# Fitting a nanobody to a STAS/SEC14 domain

A helix-borne phenylalanine, with a methionine and a glutamate close by, is the landmark of this site on a STAS/SEC14 domain-containing protein from Flammeovirga.

Target sequence: MKYSEKYKSDFQKIEWDDSSKILKTTWNTPINISEELYRNEVLQYLRVTEEMAPKLLLVDAIRAYYNVRPDTQDWINERSVILNKKIGLQKMAFIVSSDIFSQMSFEKILDKTTSEIDLFKLQYFDDEHNATDWLINSLD

Starting nanobody: QLQLVESGGGLVQAGGSLRLSCTASGSLRLMGWFRQGPGKEREFVAVIAVASGKTYYVDSVKGRFTISRDNAKNTLYLQMNSLKSEDTAVYYCAAEYGYLNPKLYWGKGTRVTVSS

Predicted complex (target, then binder):
Amino acid sequence: MKYSEKYKSDFQKIEWDDSSKILKTTWNTPINISEELYRNEVLQYLRVTEEMAPKLLLVDAIRAYYNVRPDTQDWINERSVILNKKIGLQKMAFIVSSDIFSQMSFEKILDKTTSEIDLFKLQYFDDEHNATDWLINSLD
Amino acid sequence: QLQLVESGGGLVQAGGSLRLSCTASGSLRLMGWFRQGPGKEREFVAVIAVASGKTYYVDSVKGRFTISRDNAKNTLYLQMNSLKSEDTAVYYCAAEYGYLNPKLYWGKGTRVTVSS
Repeated sequence: MKYSEKYKSDFQKIEWDDSSKILKTTWNTPINISEELYRNEVLQYLRVTEEMAPKLLLVDAIRAYYNVRPDTQDWINERSVILNKKIGLQKMAFIVSSDIFSQMSFEKILDKTTSEIDLFKLQYFDDEHNATDWLINSLD
Repeated sequence: QLQLVESGGGLVQAGGSLRLSCTASGSLRLMGWFRQGPGKEREFVAVIAVASGKTYYVDSVKGRFTISRDNAKNTLYLQMNSLKSEDTAVYYCAAEYGYLNPKLYWGKGTRVTVSS
């Protein structure tokens, strides 16, 4: 993988690998980030994602420490659903901490139905290598 | 400040029916039910995907239980028919925002007792 930078701030980095066509976003949001700054980062994520229109999206959320408010989550989900459909997203992989990964119950039960839920396949990982392999291998 | 509030538990005769409710607001991706019987581990019962309406059930309740959601009321339901004594448990509502927030949120539970 050879990522080039498309966007960087104190709270997020967005990178593109032209060979695999993977867009990678890495979040570094402290618990006390302001709502205004967080929403601005979401807008930058949406802008770059719309511009690049990836079929394969990798989200590194290991350091995404901000506990998103319910009204903000609604605001994000409304915009994300529209964009993901518009760009024809096929797969989204999330990298989460090992603690979060071990505690996820619904995702382990629903592993076959995730793609039907979101019109694309979504899966969680605790390791970037496994997440990348999963993103690439399903294109074969 | 996500709060999951269950209701509808109670005492019911075997073969009877009961409907559980769970209220939660927010743009949740997944909502569902777990249960914990006396001396048993908590087990999955049913789940619904909020956006698509797709459902999935544990085998032991298929054909007897129906999970559904009223989007206007932000209310999750579990319709339990043909109840058996082995369905006796505390039933927990659970929900997930998903994406960057995959944490599972739990209600406090509502007790269902099926008498023979």

All structures and outcomes here come from computation, and none from experiment. Residues are numbered sequentially along each chain, not by an antibody scheme. Replacements are always in the binder, and target residues are identified as such.

## Trial 1

Q: The starting design has no reliably predicted placement, so L104 has no known partners. What does L to E at position 104 do?

A: Predicted binding is stronger, and this becomes the running best. E104 rests against target M104, S105 and F106, hydrogen-bonding to the backbone of the last two and to the serine side chain. A carboxylate can accept hydrogen bonds that leucine cannot, which probably helps locate the binder.

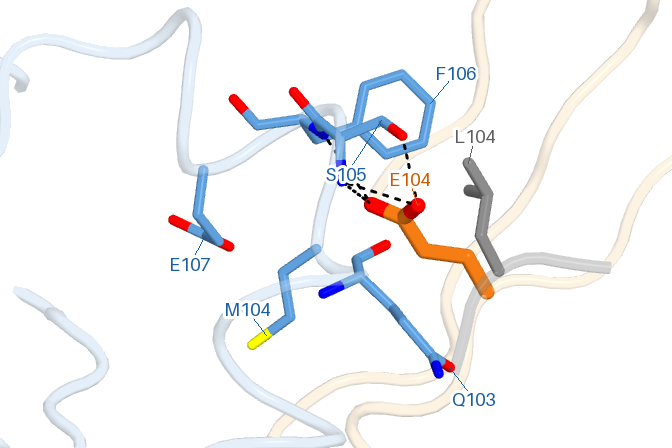
L to E at position 104, with the old side chain gray, the new one orange and target Q103 through E107 blue. Dashes in these pictures mark polar contacts in a single prediction; a bond that most other predictions lack is treated as absent in the text.

## Trial 2

Q: Y97 lies against target P70 and Q73, while K103 has no lasting partner. What follows from Y to T at position 97 with K to R at position 103?

A: The pair scores level with the running best and is set aside. T97 keeps only target Q73, while R103 reaches target I100 and the backbone of A64. Gains and losses may cancel.

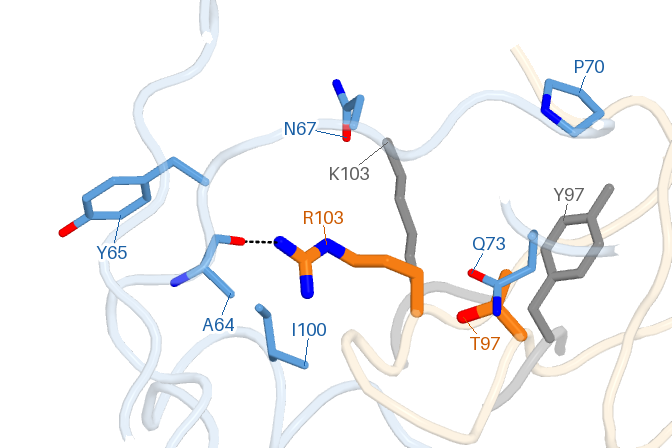
Y to T at position 97 and K to R at position 103, with target A64, P70, Q73 and I100.

## Trial 3

Q: Starting from those same residues and contacts, what about Y to S at position 97 with K to R at position 103?

A: This pair comes out ahead in the prediction, and both replacements are kept. The S97 backbone hydrogen-bonds to target N77, R103 to the backbone of target Y66, and E96 to target Y124. Only serine separates this from trial 2, so a small, unbranched residue may let the loop settle better.

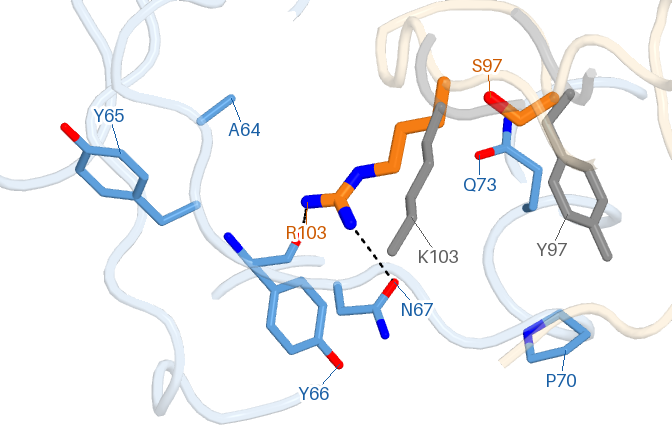
Y to S at position 97 and K to R at position 103, with target Y66, P70 and Q73.

## Trial 4

Q: G98 grazes target Q73, N77 and F94, and E104 bonds to the backbone of target S105 and F106. How does G to H at position 98 with E to L at position 104 fare?

A: It scores far below the running best and is dropped. The binder can no longer be placed reliably. Losing the glutamate's hydrogen bonds is a plausible cause, though the histidine may contribute.

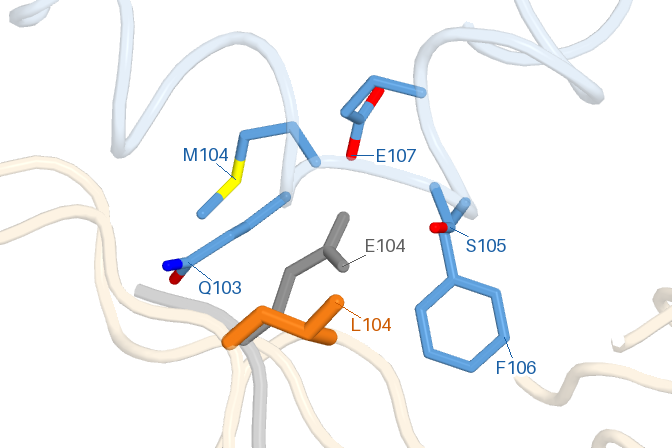
E to L at position 104, with target M104, S105 and F106.

## Trial 5

Q: S52 hydrogen-bonds to the backbone of target I117. What happens with S to T at position 52?

A: Predicted binding is about the same, and the running best stands. Threonine keeps the bond and adds contact with target D118 and L119. The hydroxyl common to both residues may be what counts.

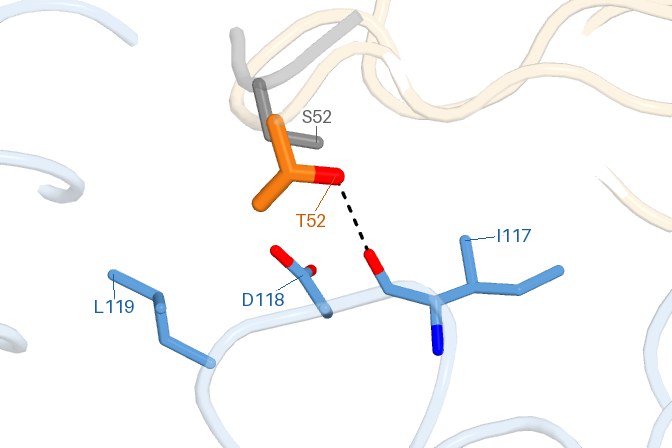
S to T at position 52, with target I117, D118 and L119.

## Trial 6

Q: E96 touches target F106 and Y124, hydrogen-bonding to the tyrosine. How does E to I at position 96 compare?

A: It comes out behind in the prediction, so glutamate stays. Isoleucine retains target F106 but loses Y124, and the binder's Y99 and N101 lose hydrogen bonds to target Q73. Despite its aromatic neighbours, this position seems to need a polar tip.

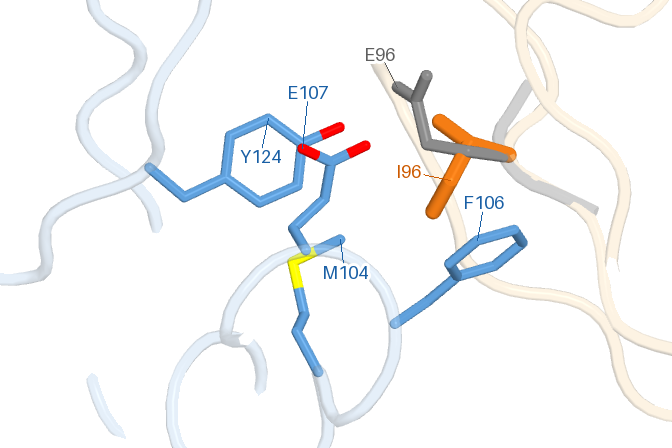
E to I at position 96, with target F106, E107 and Y124.

## Trial 7

Q: A49 sits against target I117. What is the effect of A to Y at position 49?

A: Predicted binding is weaker, and alanine remains. Tyrosine meets target L110 instead. R29 loses its salt bridge to target D118, and S52 its bond to target I117, suggesting that the ring pushes this target loop away.

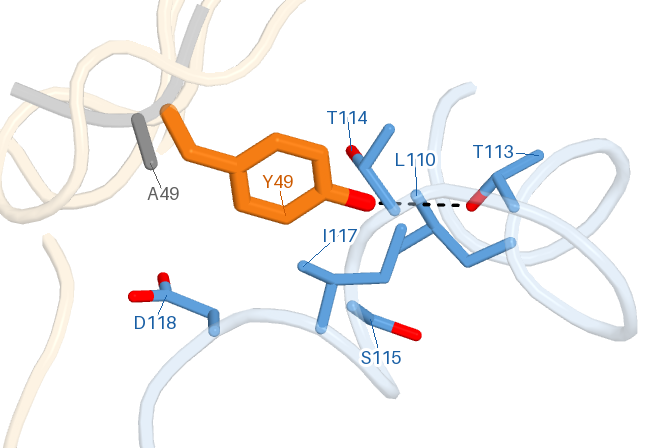
A to Y at position 49, with target L110, I117 and D118.

## Trial 8

Q: L28 only brushes target N77, and S52 bonds to the backbone of target I117. What comes of L to A at position 28 with S to T at position 52?

A: The design scores above the running best and succeeds it. T52 again adds target D118 and L119, and E104 regains its bond to the side chain of target S105. Since threonine alone is neutral, alanine appears to matter, by itself or in combination. Its own contact, still faint, does not explain why.

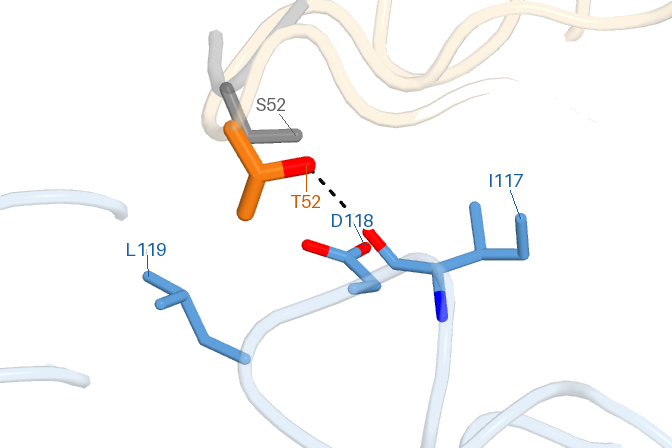
S to T at position 52, with target I117, D118 and L119.

## Trial 9

Q: G98 now just skims target Q73. Where does G to Y at position 98 land?

A: It finishes about even in the prediction, so glycine stays. The ring reaches target F94 and L122, but contacts elsewhere with target V81, I117 and Q73 lapse, perhaps offsetting the gain.

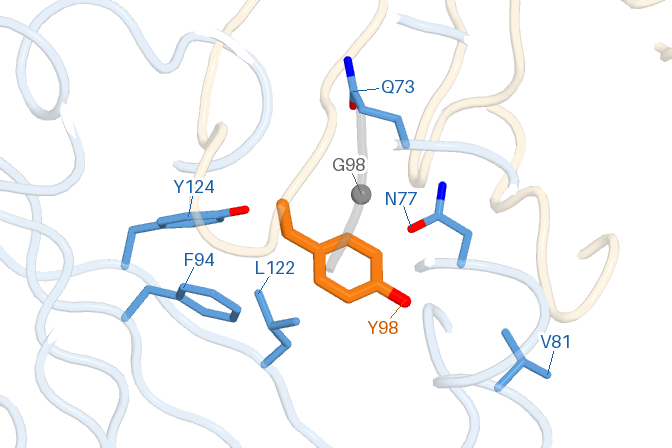
G to Y at position 98, with target Q73, F94 and L122.

## Trial 10

Q: T55 makes glancing contact with target I117. What does T to I at position 55 bring?

A: Predicted binding hardly changes, and the replacement is not kept. Isoleucine finds no consistent partner, so the position is probably peripheral.

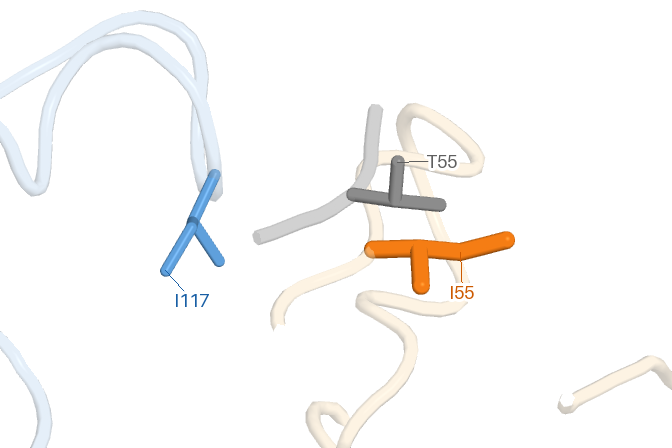
T to I at position 55, with target I117.

## Trial 11

Q: E96 bonds to target Y124 but lies near the like-charged target E107, while E104 bonds to target S105 and F106. What about E to I at position 96 with E to L at position 104?

A: The pair scores below the running best, and both glutamates stay. I96 scarcely reaches target Y124, and L104 shifts to target Q103. The lost hydrogen bonds apparently outweigh any relief from charge repulsion.

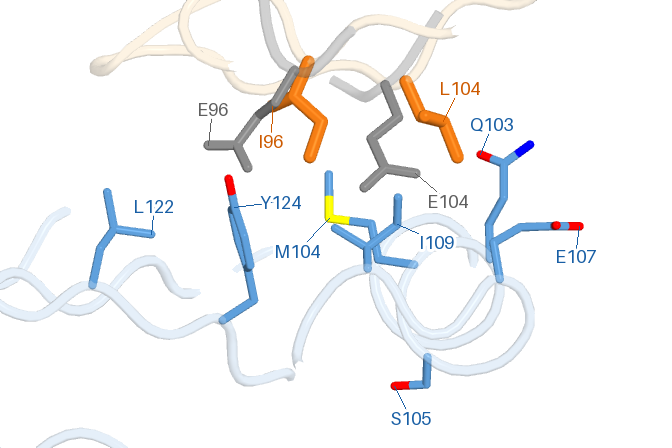
E to I at position 96 and E to L at position 104, with target Q103, S105, E107 and Y124.

## Trial 12

Q: Y99 lies along target N77, S80, V81 and F120, and P102 against target A61, F94, V96 and Y124. How does Y to T at position 99 with P to K at position 102 do?

A: Predicted binding is far weaker, and neither is kept. No dependable placement remains. Removing a ring and putting a charge against a nonpolar patch could each be costly, but the trial cannot separate them.

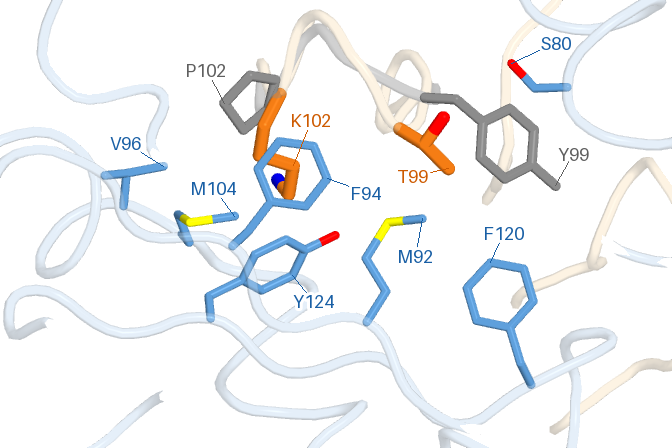
Y to T at position 99 and P to K at position 102, with target S80, F94, F120 and Y124.

## Trial 13

Q: Y56 touches target I109 and T113, and Y99, besides its packing, bonds through its backbone to target Q73. What results from Y to F at position 56 with Y to R at position 99?

A: The design falls far behind in the prediction and is discarded. F56 keeps only target I109. R99 meets target F94, F120 and L122 and forms a salt bridge with target D118, while S27 loses its bond to target D74. The new charge pair may come at the price of a shifted interface, though neither replacement is tested alone.

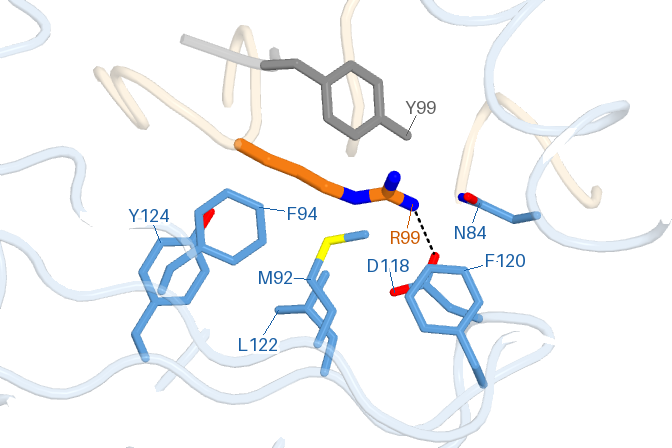
Y to R at position 99, the old binder laid onto the new pose, with target F94, D118, F120 and L122.

## Trial 14

Q: With Y56 still against target I109 and T113, what does Y to I at position 56 do?

A: It scores on a par with the running best, which stands. Isoleucine contacts target T113 and I117, so an aromatic ring seems optional here.

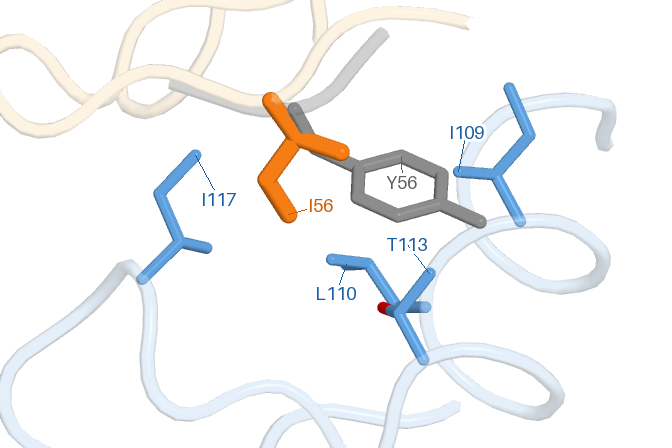
Y to I at position 56, with target I109, T113 and I117.

## Trial 15

Q: A51 rests on target V81. How does A to V at position 51 fare?

A: It comes out ahead in the prediction and is kept. Valine meets target L119 instead, and T52 and K54 gain contacts with target E116. A slightly larger nonpolar side chain probably seats this binder loop better against the target loop.

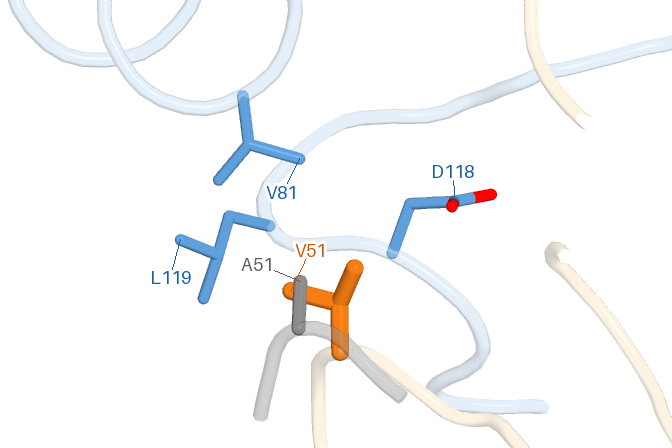
A to V at position 51, with target V81, D118 and L119.

## What the target wants

The overall best is the design from trial 15: QLQLVESGGGLVQAGGSLRLSCTASGSARLMGWFRQGPGKEREFVAVIAVVTGKTYYVDSVKGRFTISRDNAKNTLYLQMNSLKSEDTAVYYCAAESGYLNPREYWGKGTRVTVSS

It carries A28, V51, T52, S97, R103 and E104, has a confidently modelled interface, and scores far above the start.

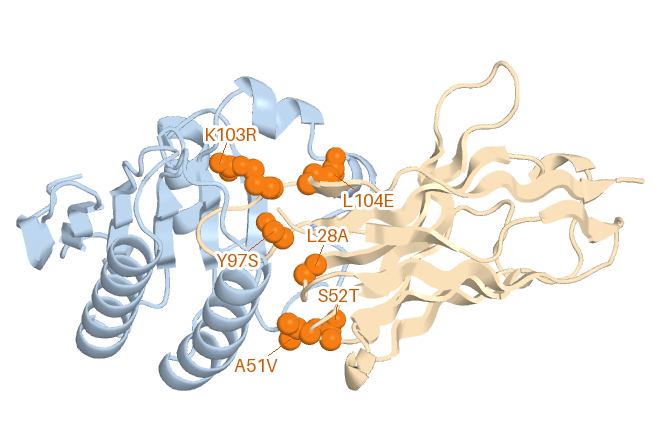
The final complex, with the target pale blue, the binder pale orange and side chains that differ from the start as orange spheres.

The predictions favor glutamate at binder position 104, bonding around target S105, and at 96, bonding to target Y124. They favor serine at 97 alongside arginine at 103, and alanine at 28 alongside threonine at 52. Facing the target's I117 to L119 loop, they prefer a small residue at 49 and valine at 51.

In the final model, the binder's L30, F34, F44 and V47 surround target F106, and its L100 meets target W27, V42, Y45 and I76, although no trial varies these positions. Binder positions 55, 56 and 98 each tolerate a single replacement without gain.

The predictions argue against a bulky ring at 49, nonpolar replacements for either glutamate, and the paired replacements that remove Y99, with or without P102.